# Shaping a minibinder against a bacterial monooxygenase

A valine on a helix, flanked by aspartates and arginines, was the landmark of this site: a small hydrophobic spot in charged surroundings. The target was a bacterial antibiotic biosynthesis monooxygenase, possibly one domain of it, and the binder had 74 residues. Every structure here was computed, and every statement about binding was inferred from those models without measurement.

Target sequence: MQMIVYLYRWKIKAGKELQFEENWSIVTEAILDQCGSYGSRLHRSAQGEYLGYAQWPDQLTREKCELDASVQDARVLMRDAIEFSYEDDLLEIRSDYLVHQLHVSP

Starting binder: NRRRRAMTPRTRYILSLIERDAAERRERSGGDSAAARLFDRRVRILARRVRQARTDAEARAALRELIKLVYPPQ

That valine was the target's V76. In the starting model, the binder's I14, L17 and I18 from helix 2, I67 from helix 4 and Y71 from the tail gathered around it. Binder R10 and R60 formed salt bridges with target D73, and binder R20 formed one with target D80. A script chose the mutations, all in the binder, and each variant was built on and compared with the working design, the best one so far.

Variant 1. R10N, L17Y, R60D and Y71L together were predicted to be severely damaging, and no reliable binding pose emerged. Both arginines had paired with target D73, while L17 and Y71 had covered target V76. Placing an acid beside D73 could have been costly, but no single mutation could be blamed.

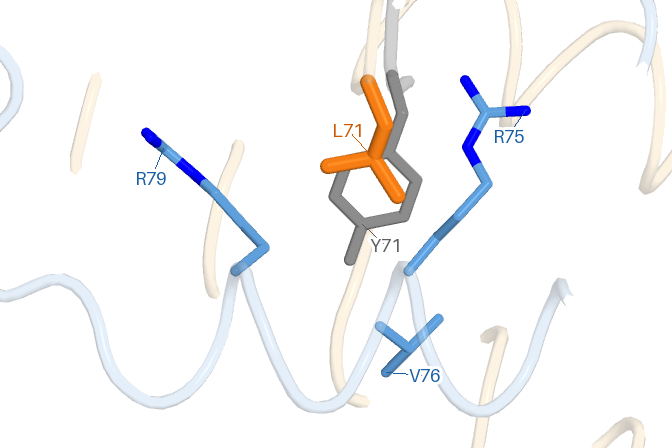
Y71L with target R75, V76 and R79; in the close-ups, old side chains are gray, new ones orange and target residues blue. Only one of the repeated predictions is pictured each time, with dashes for its possible hydrogen bonds; some don't hold up in repeat predictions, and the text doesn't count them.

Variant 2. Q74K was expected to give a weaker binder. The lysine kept the glutamine's contact with target Y8 and traded a hydrogen bond to target R62 for a salt bridge with target D88. A positive charge may have been uncomfortable so near R62.

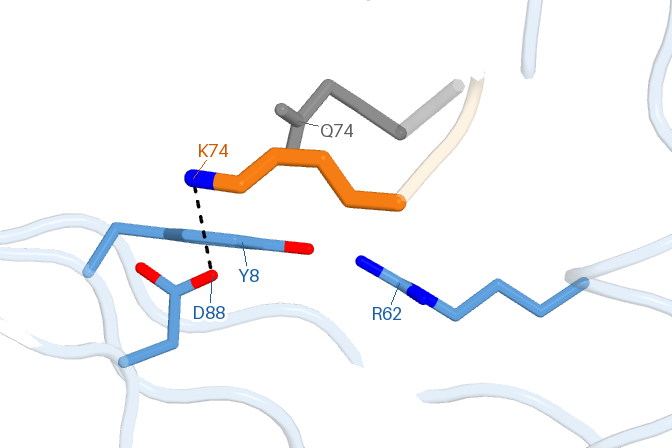
Q74K with target Y8, R62 and D88, the old binder laid onto the new pose.

Variant 3. I14L scored below the working design and left the pose uncertain. The isoleucine had rested against target D73 and V76. Leucine is the same size but branches farther from the backbone, suggesting that shape mattered here.

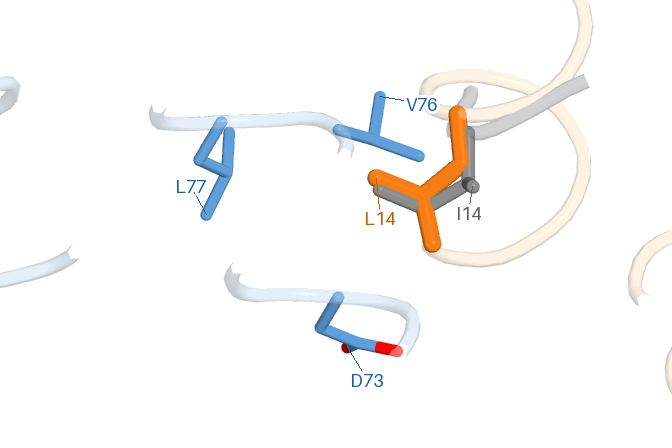
I14L with target D73, V76 and L77.

Variant 4. L63I, R64D, I67V and P73I were predicted to be advantageous, and this became the working design. Binder P73 had leaned on target E63, whereas I73 packed against target W56, C65 and L67 and made a backbone hydrogen bond to target R62. Binder D64 settled against target A69, V67 met target R75 instead of Q72 and V76, and I63 still only grazed target Q72. The new hydrophobic packing was a plausible source of the gain, though it was not tested alone.

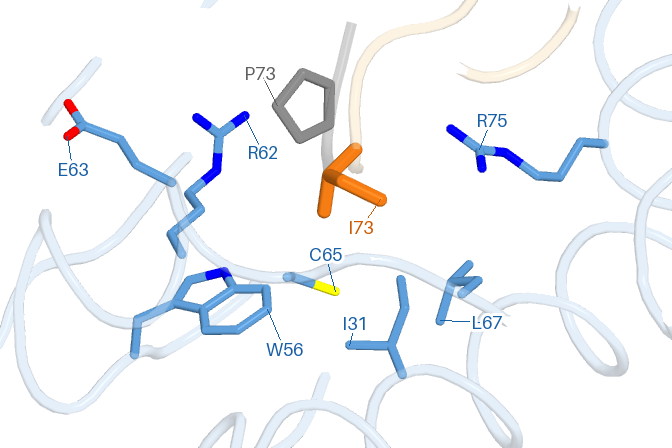
P73I with target I31, W56, R62, E63, C65, L67 and R75.

Variant 5. With K68Y and Q74F, the binder was expected to be weaker. Like the glutamine, F74 touched target Y8 and M78, and it also reached W24 and V27. However, Y68 gave up the salt bridge to target E66, and binder I73 slipped off target W56. Those losses may have outweighed the aromatic packing.

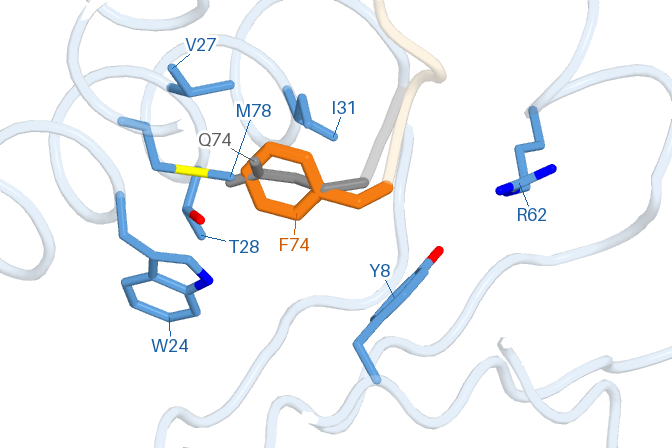
Q74F with target Y8, W24, V27, T28, I31, R62 and M78.

Variant 6. R10Q, Y13F, I14V and L17F scored far below the working design, with no dependable pose. Binder Y13 had been peripheral, but R10 had paired with target D73, and I14 and L17 had flanked target V76. Removing a charge while resizing both packing residues probably disrupted this face of helix 2.

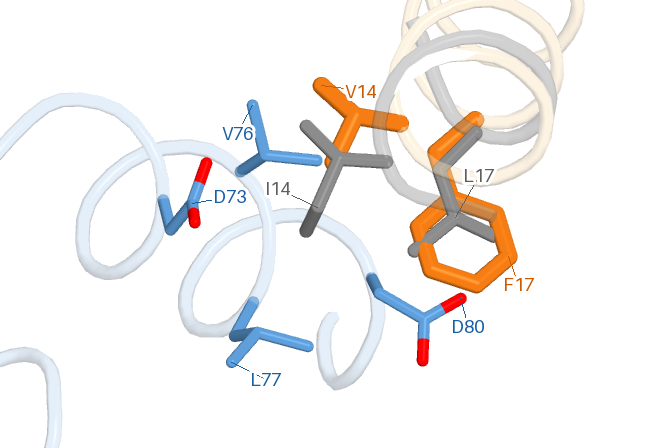
L17F and I14V with target D73, V76, L77 and D80.

Variant 7. R20E, T55I, R60E and V67T were predicted to do heavy damage, and the binder could not be placed reliably. Binder R20 and R60 had paired with target D80 and D73, so both charge reversals invited repulsion. V67 had packed against target R75, while T55 had made no lasting contact.

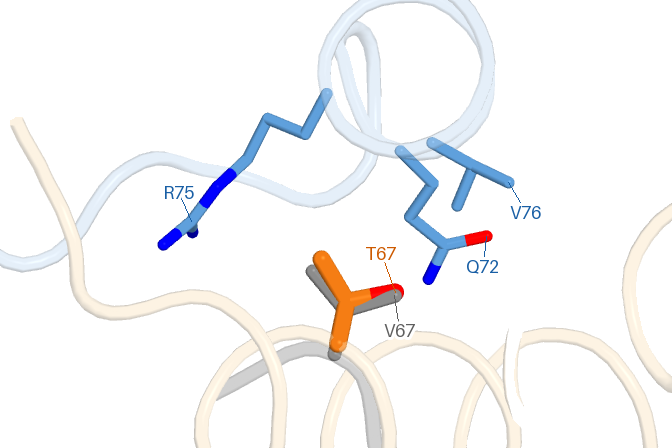
V67T with target Q72, R75 and V76, the variant laid onto the earlier design's pose.

Variant 8. D21H was expected to make a stronger binder and was carried forward. The aspartate had only brushed target R79. The histidine lay against target V76, R79 and D80 and hydrogen-bonded to D80. Its polar ring appeared well suited to this border between hydrophobic and charged surface, and it removed a negative charge near D80.

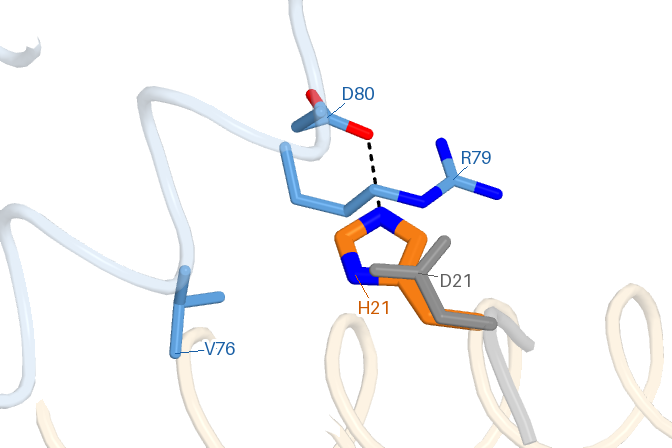
D21H with target V76, R79 and D80.

Variant 9. The pair L17Y and Q74Y scored far below the working design and yielded no convincing pose. Binder L17 had fitted against target V76 and D80, and Q74 against target M78. An aromatic at 74 had still docked in variant 5, which cast more suspicion on Y17 without proving it responsible.

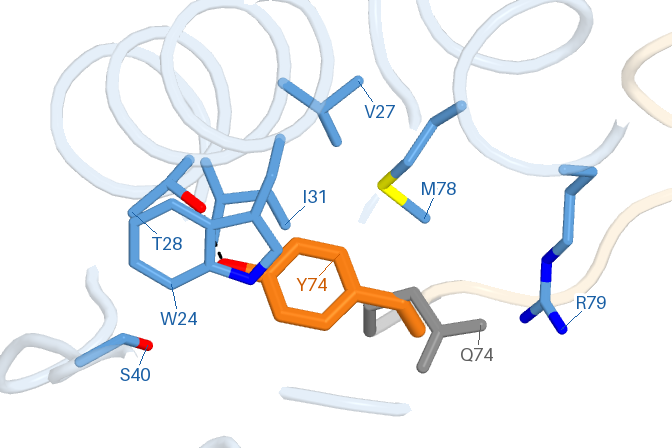
Q74Y with target W24, V27, T28, I31, S40, M78 and R79.

Variant 10. A much weaker binder was expected from L17N and I63E, which also left the pose unresolved. Hydrophobic side chains that had touched target V76 and D80, and target Q72, respectively, became polar. Asparagine would cover valine poorly, and the glutamate may have been too near target D73.

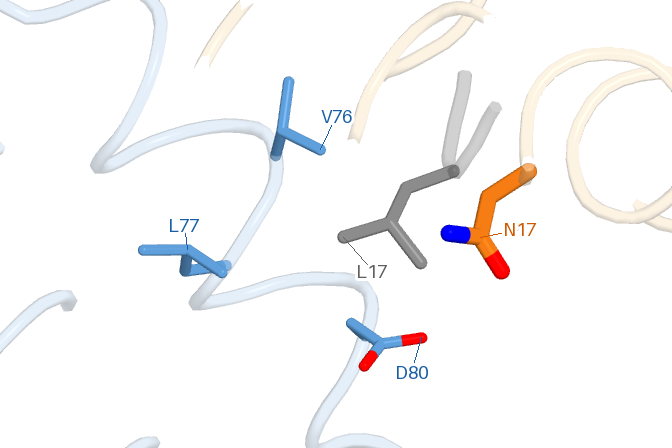
L17N with target V76, L77 and D80, the variant laid onto the earlier design's pose.

Variant 11. I63R alone was predicted to be highly damaging. The isoleucine's packing on target Q72 gave way to a glancing contact with target D73, and binder R60 lost its salt bridge to that aspartate. The new arginine seemed to disturb an existing pair without replacing it.

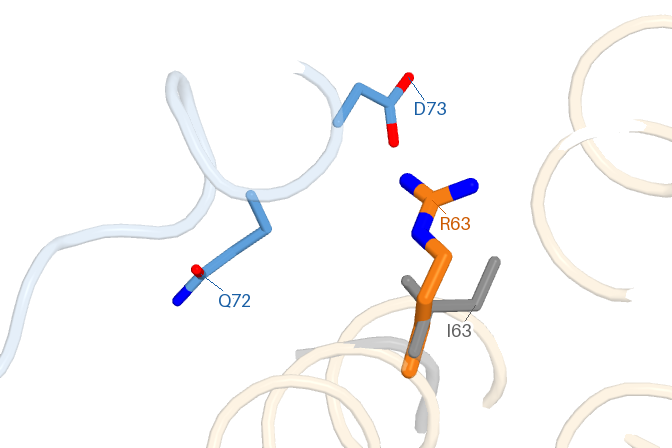
I63R with target Q72 and D73.

Variant 12. R10E, R20A, E24P and Y71T scored far below the working design, and no credible pose remained. Binder R10, R20 and E24 had formed salt bridges with target D73, D80 and R79, respectively, and Y71 had packed on target V76 and R79. Besides those losses, proline may have distorted helix 2.

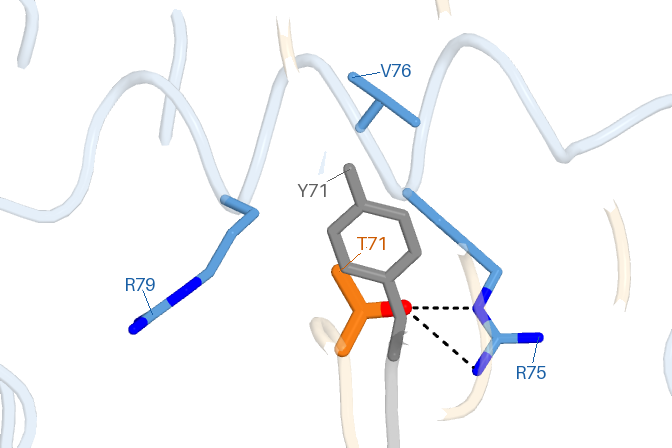
Y71T with target R75, V76 and R79.

Variant 13. R60I was expected to weaken binding sharply. The arginine had hydrogen-bonded to target Q72 and paired with target D73, whereas isoleucine only skimmed target A69 and Q72. This lone mutation suggested that the position needed a long, positive hydrogen-bond donor.

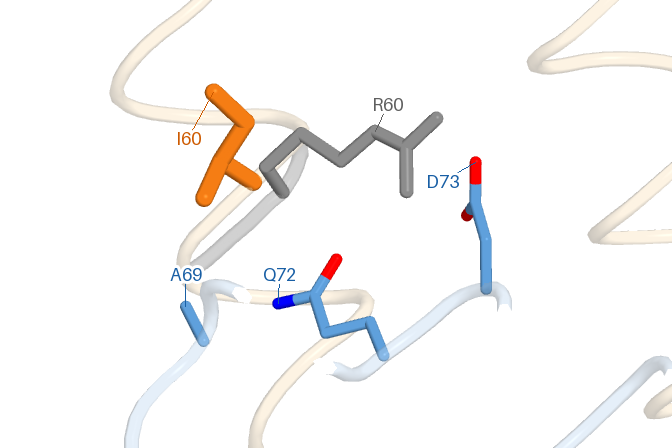
R60I with target A69, Q72 and D73.

Variant 14. R26F and R28A scored above the working design, and both were kept. Neither position touched the target consistently before or after, and binder I63 even lost its packing on target Q72. The contacts did not explain the gain.

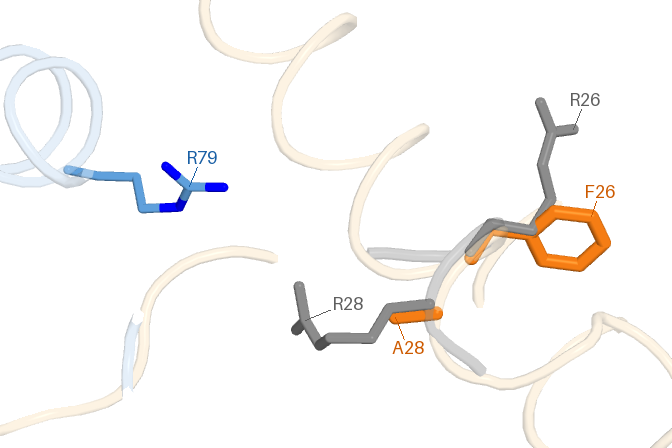
R28A and R26F with target R79.

Variant 15. L17F, R60E, V67H and Y71I were predicted to be deeply damaging, with no trustworthy pose. Binder L17 and Y71 had enclosed target V76, and V67 had rested on target R75. Turning R60 into an acid beside target D73 was a likely contributor, given variant 13.

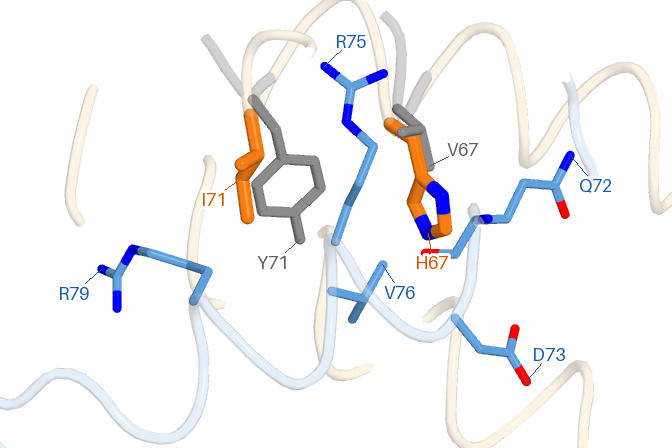
V67H and Y71I with target Q72, D73, R75, V76 and R79, the variant laid onto the earlier design's pose.

Variant 16. I14W with E24I was expected to bind far more weakly, and its placement was uncertain. Tryptophan may have been too bulky for the spot against target D73 and V76, where even leucine had fared poorly. I24 also could not replace the glutamate's salt bridge to target R79.

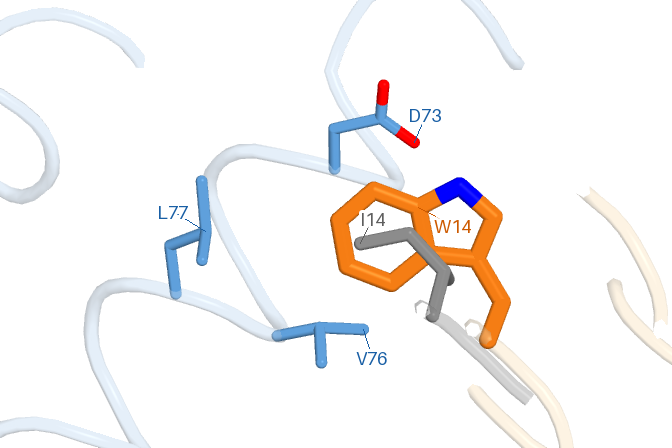
I14W with target D73, V76 and L77.

Variant 17. H21D and I63A scored well below the working design, a large drop. Back as aspartate, binder position 21 lost target V76 and D80 and barely reached R79, mirroring variant 8. A63, like I63, hardly met target Q72. Binder E24 also lost its salt bridge to target R79, and binder D64 its hydrogen bond to target Q72.

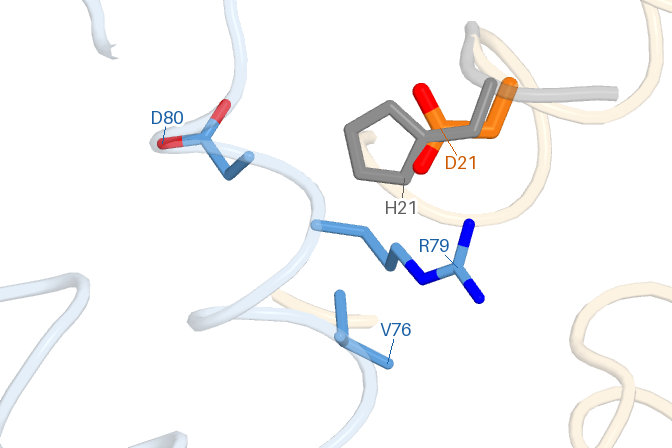
H21D with target V76, R79 and D80.

Variant 18. R10Q and P72W were predicted to be damaging. Binder Q10 held target D73 by a hydrogen bond in place of the salt bridge, and W72, like the proline, scarcely touched target R75. Binder H21 also came away from target V76 and D80, so the cost may have spread along the helix.

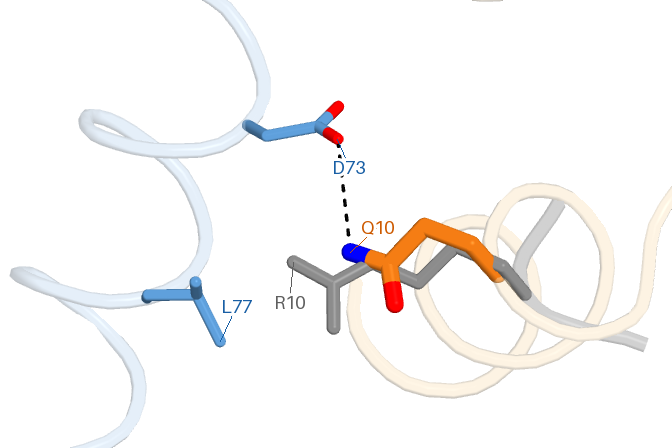
R10Q with target D73 and L77.

Variant 19. R60N was expected to give a weaker binder. The asparagine only brushed target Q72, losing the arginine's hydrogen bonds there and its salt bridge to target D73. Binder R10 gained a hydrogen bond to target Q72, perhaps softening the loss, but a short polar side chain seemed an inadequate substitute.

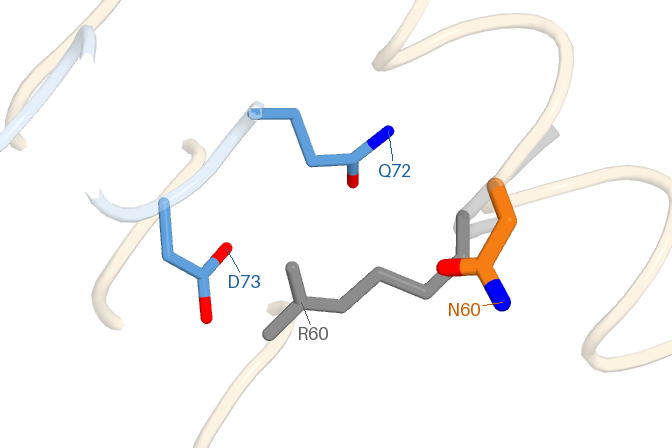
R60N with target Q72 and D73.

The best design overall was variant 14, carrying D21H, R26F, R28A, L63I, R64D, I67V and P73I. It scored far above the start, and its interface was predicted with confidence.

Final binder: NRRRRAMTPRTRYILSLIERHAAERFEASGGDSAAARLFDRRVRILARRVRQARTDAEARAAIDELVKLVYPIQ

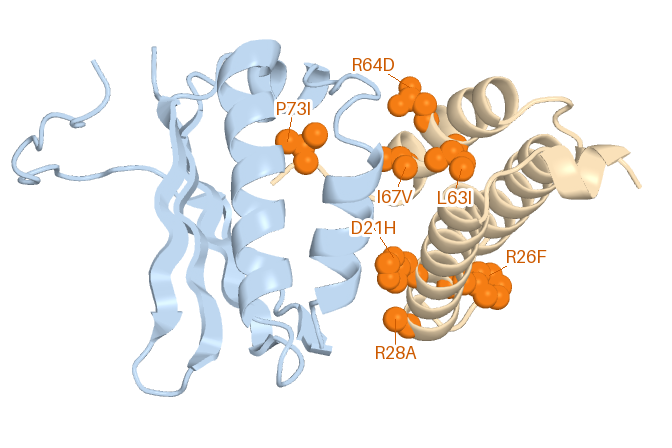
The final complex, with the target pale blue, the binder pale orange and side chains that differ from the start as orange spheres.

The predictions favored a close-fitting cover over target V76, made by binder I14, L17, I18 and Y71, with histidine at 21 reaching on to target R79 and D80. Around it, they favored matched charges: binder R10 and R60 for target D73, E24 for target R79, and K68 for target E66. Binder D64 joined R60 in hydrogen-bonding to target Q72, while V67 lay on target R75. In the tail, the favored design set a hydrophobic I73 against target W56, C65 and L67, and a neutral Q74 against target Y8 and M78.

Single mutations argued most directly against replacing R60 with isoleucine or asparagine, or placing leucine at 14, arginine at 63 or lysine at 74. The predictions also disfavored acids facing target D73 or D80, and aromatic or polar replacements for binder L17, although that evidence came mostly from combined mutations.